Scientist: The target is phosphatidylglycerophosphatase and protein-tyrosine phosphatase 1.

Target sequence: MAASAWLEAGLARVLFYPTLLYTVFRGRVRGPAHRDWYHRIDHTVLLGALPLKNMTRRLVLDENVRGVITMNEEYETRFLCNTSKEWKKAGVEQLRLSTVDMTGVPTLANLHKGVQFALKYQALGQCVYVHCKAGRSRSATMVAAYLIQVHNWSPEEAIEAIAKIRSHISIRPSQLEVLKEFHKEITARAAKN

Starting minibinder: QNLLEADPSAAEFARFKRFMRRWLRERFGRSPVFQRMKRRFVRRTGVAPEDAFEAFFDYLADQ

This is the structural model for those sequences.
Amino acid sequence: MAASAWLEAGLARVLFYPTLLYTVFRGRVRGPAHRDWYHRIDHTVLLGALPLKNMTRRLVLDENVRGVITMNEEYETRFLCNTSKEWKKAGVEQLRLSTVDMTGVPTLANLHKGVQFALKYQALGQCVYVHCKAGRSRSATMVAAYLIQVHNWSPEEAIEAIAKIRSHISIRPSQLEVLKEFHKEITARAAKN
Amino acid sequence: QNLLEADPSAAEFARFKRFMRRWLRERFGRSPVFQRMKRRFVRRTGVAPEDAFEAFFDYLADQ
């Protein structure tokens, strides 16, 4: 990691709790500033913000969540979220695909891992909650990769489909580029088979 | 940590947003790291220079 990127990651860490509080306010405020904490994207996948411990029953019982994909670094989930062991006690398997906030991009390898994880739960008729801090960027990239694989969509089509449901997602150009590489791999693999 | 709000009003959110924006400007506005991130954001989005800080604040707060 370049020295400047290291400093930017440090700033993201310093701003984590203030910006999380902002996200909490938007999730609870009434009126046009309101933003729903999560949305169901399809029969298997939900996309949302940080799964606070008090959300566990709703996700498990009401949404049939049995897997969670955590795009956060460990410090982001340390105090307010279930640990992996706590998720397991609730009947939920956690897959962590750590990605630096504000500047980070999921690796191609991690996109494949997340898609395989979601497909496992799809096959069981169970659901997966995919999240980061605000549910707008890192996790939306992960969900887009899933949709590319499941529907053989372009990255742009996948992002548009998500945005129709969760209109405030925000995919950075660097995240779009990794989705384009993911799509190329999926398309090349399908052509060979 | 302090008071648990049931549902904040739009006015309360607006006040919190102004407080956060002021705090961020005072604490980090001169930071070389913050300025570099802001310049990159401005370059990417094309936002006018006079709107750059508020637009960048909105971007950061939503991350």

Colleague: All structures and binding effects here are predicted rather than measured.

Scientist: How does L24Y/F28M/M37Q compare with the starting binder?

Colleague: It probably underperforms by a wide margin. In helix 1, Y24 loses leucine's contact with target L15, and M28 only grazes target L11 and V14, where phenylalanine covered both and L15. In helix 2, Q37 hydrogen-bonds to target E8, apparently too little compensation for uncovering that hydrophobic patch.

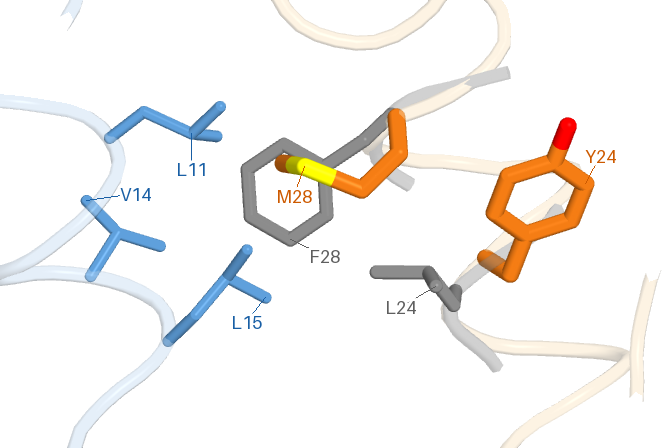
F28M and L24Y near target L11, V14 and L15, with old side chains gray, new ones orange and target residues blue. Dashes in these pictures mark polar contacts in a single prediction; the description keeps to bonds found in a majority of the models.

Scientist: Which way does D7R/P8Y/A10E move binding?

Colleague: Neither way appreciably, by prediction, so the start remains the incumbent. In the opening loop, R7 still meets target R30, while Y8 trades packing against target V29 for a backbone hydrogen bond with R28. Binder E10 reaches target G31, P32 and A33, without net benefit.

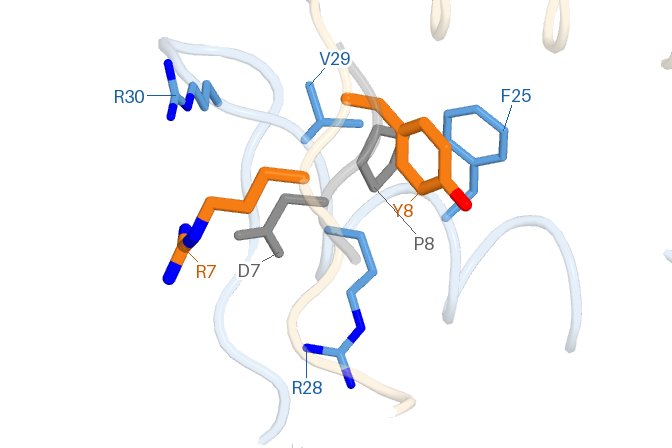
P8Y and D7R beside target F25, R28, V29 and R30.

Scientist: Where does E5R/Y59W stand?

Colleague: Ahead in predicted binding, making it the incumbent. Binder position 5 loses its backbone hydrogen bond to target R28. In helix 3, however, W59 rests against target R172, which tyrosine only brushed, and hydrogen-bonds to S170. The broader ring plausibly suits arginine's flat end, though neither edit is isolated.

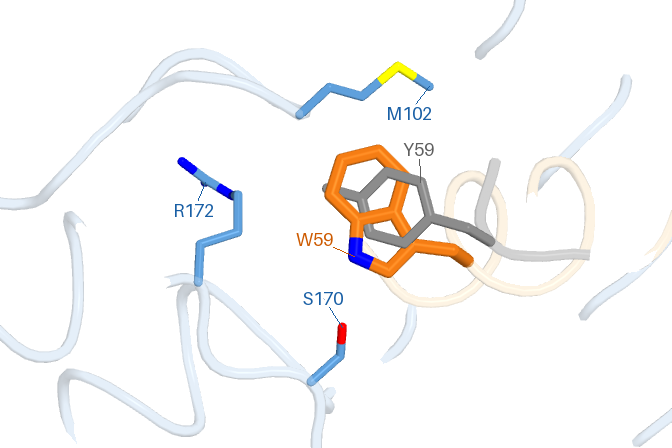
Y59W beside target M102, S170 and R172.

Scientist: How does L3R/S9V/F34L/D58S fare against that incumbent?

Colleague: It probably underperforms badly. In helix 3, S58 hydrogen-bonds to target R26 instead of Y22, while L34 in helix 2 still meets target L11. Binder V9 gains target R28, but the loop's L4 and D7 lose their bonds to it. Disturbing that loop may contribute.

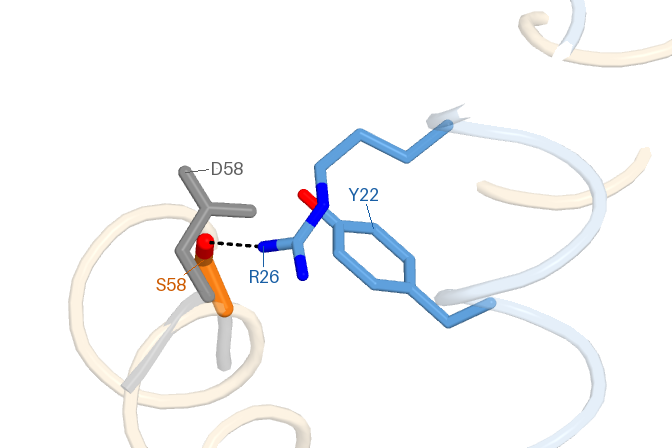
D58S beside target Y22 and R26.

Scientist: What direction does binding take with D7N/K17Q/L60P?

Colleague: Sharply downward in the prediction, with no reliable pose. Binder D7 had paired with target R28 and R30, K17 lay against target Y22, and L60 contacted target M102 and K133. Proline may distort helix 3, although the lost charges could also matter.

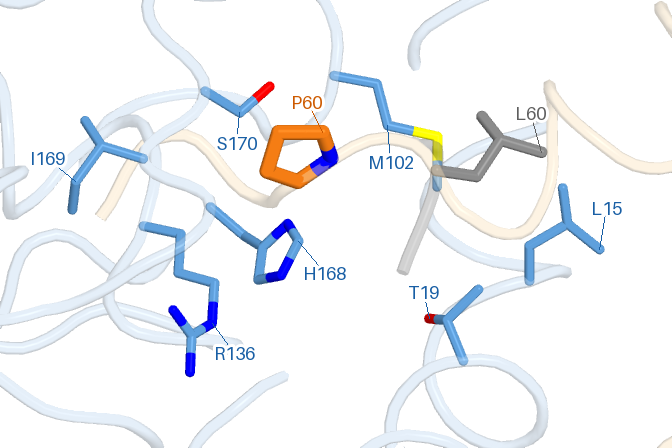
L60P laid onto the earlier design's pose, near target L15, T19 and M102.

Scientist: Where does L4A/R5K/F16Q land?

Colleague: Far behind, as modelled, and its placement is uncertain. Binder L4 had touched target F25, while F16 in helix 1 covered target L21, Y22 and F25. Polar glutamine is probably a poor substitute on that greasy surface.

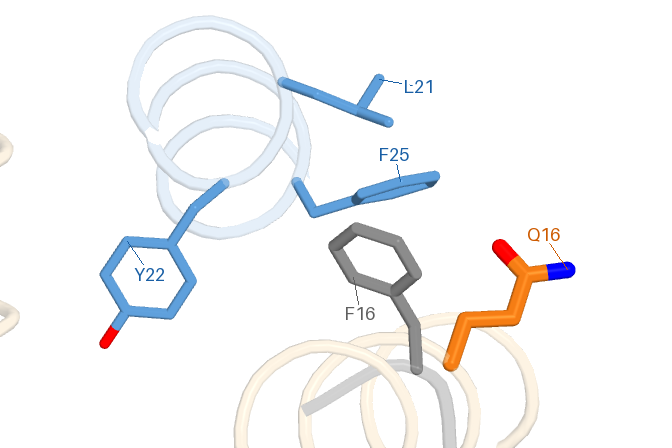
F16Q beside target L21, Y22 and F25.

Scientist: How does E12R/F57L/L60I affect the binder?

Colleague: It probably underperforms the incumbent. Binder R12 loses a faint contact with target F25. In helix 3, L57 keeps target Y22 but releases T19, which binder I60 picks up. The lost ring or isoleucine's weaker helix preference might be responsible; the contacts don't settle it.

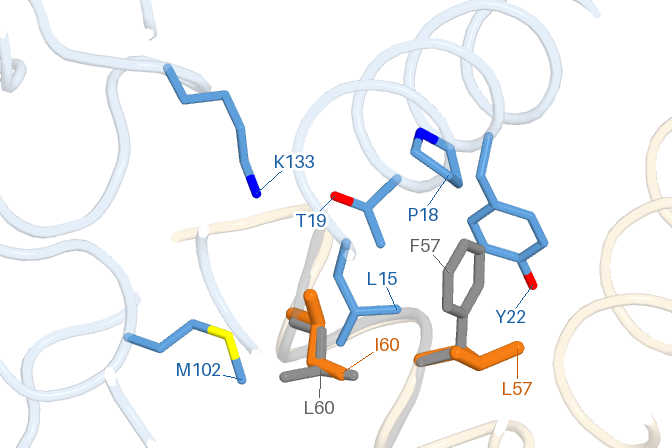
L60I and F57L near target T19, Y22 and M102.

Scientist: Which way does L3W/D7W/K17M/F28V shift things?

Colleague: Downward: predicted binding deteriorates greatly. Binder W7 gives up salt bridges to target R28 and R30, and the short V28 hardly reaches target L11 and L15. Those losses seem to outweigh binder M17 spreading across target L21, Y22 and F25. Binder W3 finds no lasting partner.

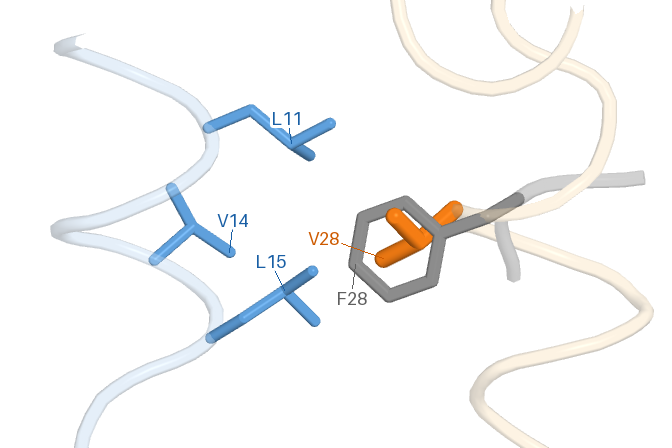
F28V beside target L11, V14 and L15.

Scientist: Where does M20V/R36S/A61V/D62L stand?

Colleague: Far behind, by prediction. Binder V20 no longer reaches target P18, and V61 keeps target Y22 but loses T19. Binder S36 and L62 forfeit salt bridges to target E8 and R26, respectively. Both packing and charge pairing suffer, so the cause may be shared.

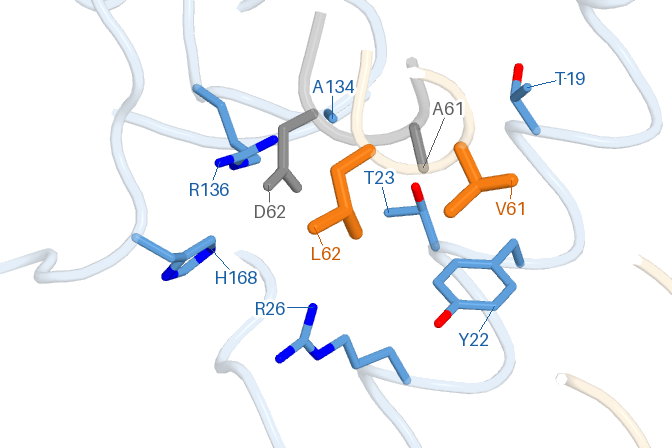
D62L and A61V near target T19, Y22, R26 and R136.

Scientist: How does D7W/P8W/A61Q/D62H compare?

Colleague: It probably underperforms severely, and no dependable pose emerges. It removes the binder acids facing target R26, R28 and R30, and adds bulk to the opening loop and where binder A61 met target T19 and Y22. Crowding may compound the lost attraction.

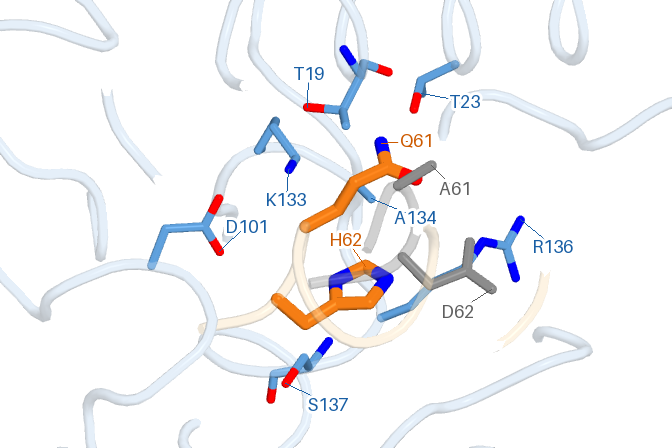
A61Q and D62H laid onto the earlier design's pose, near target T19, T23 and R136.

Scientist: What is the direction for R5S/F28N/A61V/Q63M?

Colleague: Steeply downward, as computed, with the new contacts uncertain. Binder N28 offers a polar group to the hydrophobic patch phenylalanine covered. At the binder's tail, methionine cannot reproduce Q63's hydrogen bonds to target S137, S170 and R172. Either could be costly.

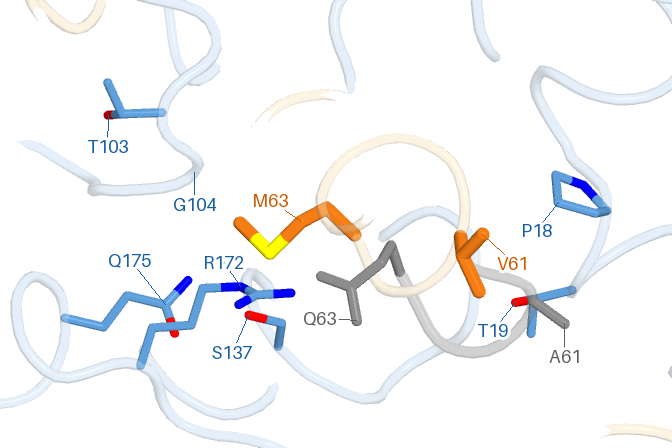
Q63M and A61V near target T19, S137 and R172.

Scientist: Where does R5I/F16M/V33L come out?

Colleague: Far behind in modelled binding. Binder M16 retains target F25 but loses L21 and Y22, and binder I5 loses a light touch on target R28. In helix 2, L33 keeps valine's partners. This suggests hydrophobicity alone cannot replace the ring at position 16.

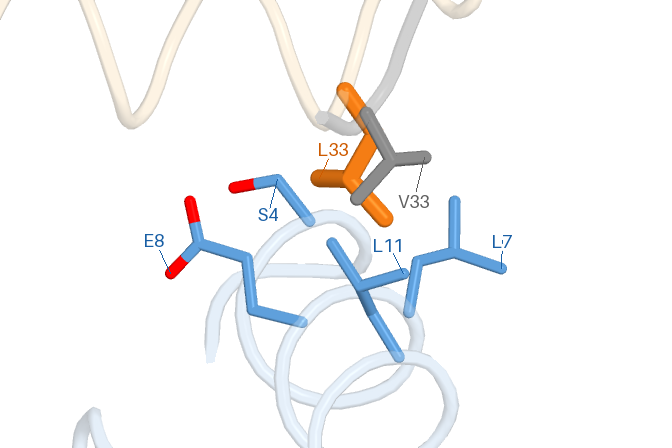
V33L beside target S4, L7, E8 and L11.

Scientist: How does A10E/R44E/L60M perform?

Colleague: It probably outperforms the incumbent, and takes its place. Binder M60 keeps target M102 and K133 while adding L15, perhaps because its unbranched chain reaches farther. In helix 2, E44 still meets target P173. Binder E10 gains target G31, P32 and A33, as it did in an earlier variant that only drew level, so credit remains unassigned.

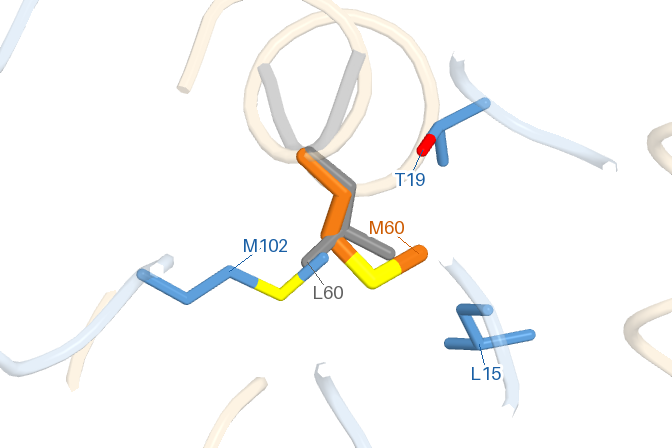
L60M beside target L15, T19 and M102.

Scientist: Which way does binding go with F13Y/R36E/A61I/Q63E?

Colleague: Far downward, by prediction, without a trustworthy pose. In helix 1, F13 had nestled among target Y22, F25, R26, V29 and A33, where an added hydroxyl may not fit. Binder E36 also replaces a salt bridge to target E8 with likely repulsion.

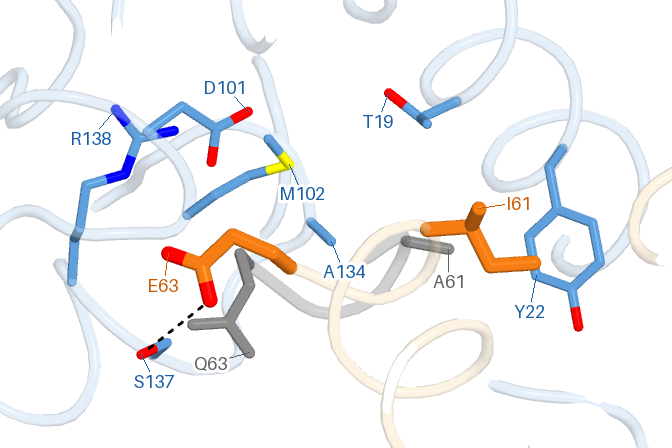
Q63E and A61I near target Y22, M102, S137 and R138.

Scientist: Where does Q1L/A6E/P8Y/K17Q stand?

Colleague: Ahead, as predicted, and all its edits carry forward. Binder L1 settles onto hydrophobic target V24, L52 and L80, where glutamine had no stable contact. Binder Q17 adds a hydrogen bond to target Y22, Y8 bonds to the backbone of target R28, and E6 stays peripheral. P8Y and K17Q appeared earlier in variants that brought no gain, making Q1L an appealing but unproven explanation.

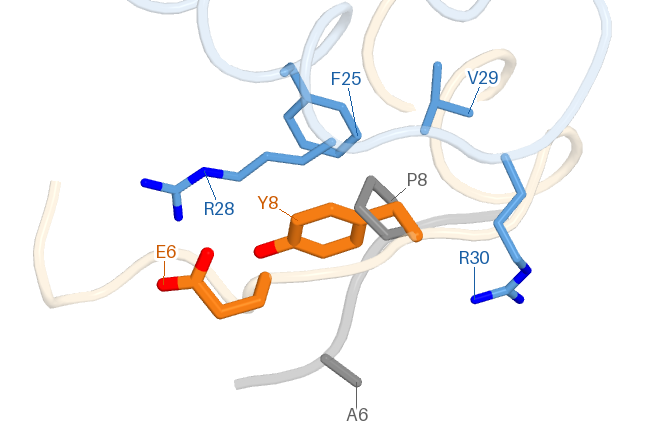
P8Y and A6E beside target F25, R28, V29 and R30.

Scientist: How does Y8E/F13D/F34W/W59H compare?

Colleague: It probably underperforms heavily, with no credible placement. Acids replace the binder rings lying against target F25, likely a poor match for that nonpolar surface. The variant also enlarges the ring facing target L11 and shrinks the one against target M102 and R172.

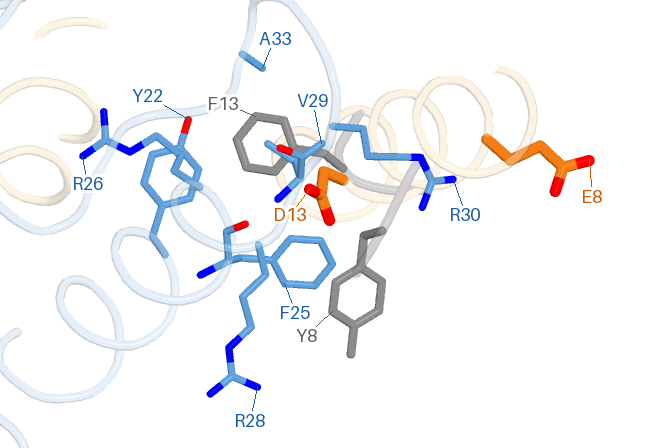
F13D and Y8E laid onto the earlier design's pose, near target Y22, F25, R26 and R28.

Scientist: Does D7E/L24A/S31L move binding either way?

Colleague: No clear change is predicted, so the incumbent stays. Binder E7 preserves the salt bridge to target R30, and loop position 31 remains out of contact. Binder A24 lets go of target L15, suggesting that this particular contact is dispensable.

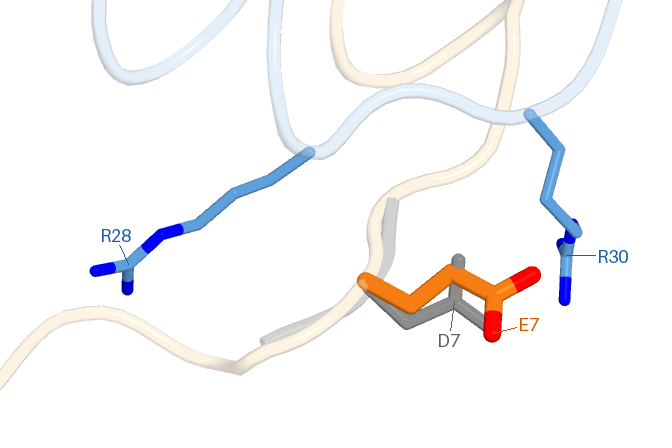
D7E beside target R28 and R30.

Scientist: Where does R5E/E10F/F16V/D62L sit?

Colleague: Far behind in expected binding. Binder V16 loses target L21 and Y22, while binder L62 sacrifices salt bridges to target R26 and R35. Binder E5 now pairs with target R28, and F10 shifts from target G31 and P32 to A33, apparently without making up the difference.

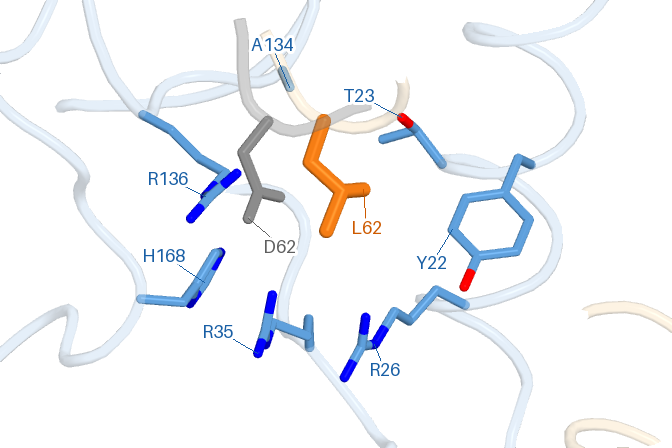
D62L near target Y22, R26, R35 and R136.

Scientist: Which design is best overall?

Colleague: The one combining E5R/Y59W, A10E/R44E/L60M and Q1L/A6E/P8Y/K17Q. It is predicted to bind far better than the start, with a confidently modelled interface.

Its sequence: LNLLREDYSEAEFARFQRFMRRWLRERFGRSPVFQRMKRRFVRETGVAPEDAFEAFFDWMADQ

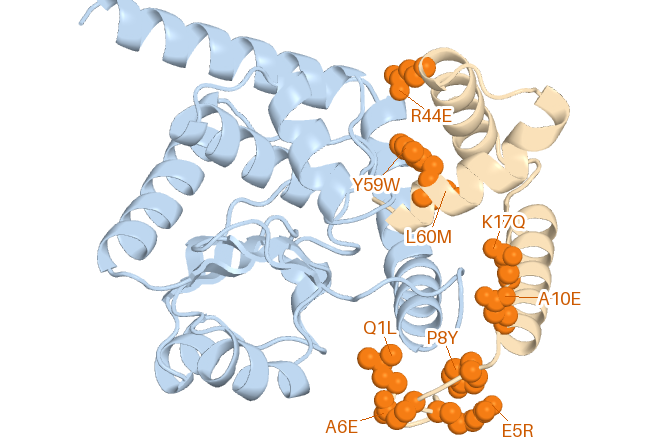
The final complex, with the target pale blue, the binder pale orange and side chains that differ from the start as orange spheres.

Scientist: What does this target want from a binder?

Colleague: The predictions favor phenylalanines at binder positions 13 and 16, around target Y22 and F25, and at 28, over target L11, V14 and L15. They also favor matched charges: acids at binder 7 and 62 facing target arginines, and arginine at 36 facing target E8. Binder Q63 supplies hydrogen bonds to target S137, S170 and R172. The improved variants add packing through binder L1, W59 and M60.

Because the edits came in groups, each preference is an inference. Still, the predictions argue against replacing those phenylalanines, removing those charges or Q63, enlarging binder A61, or putting proline into helix 3.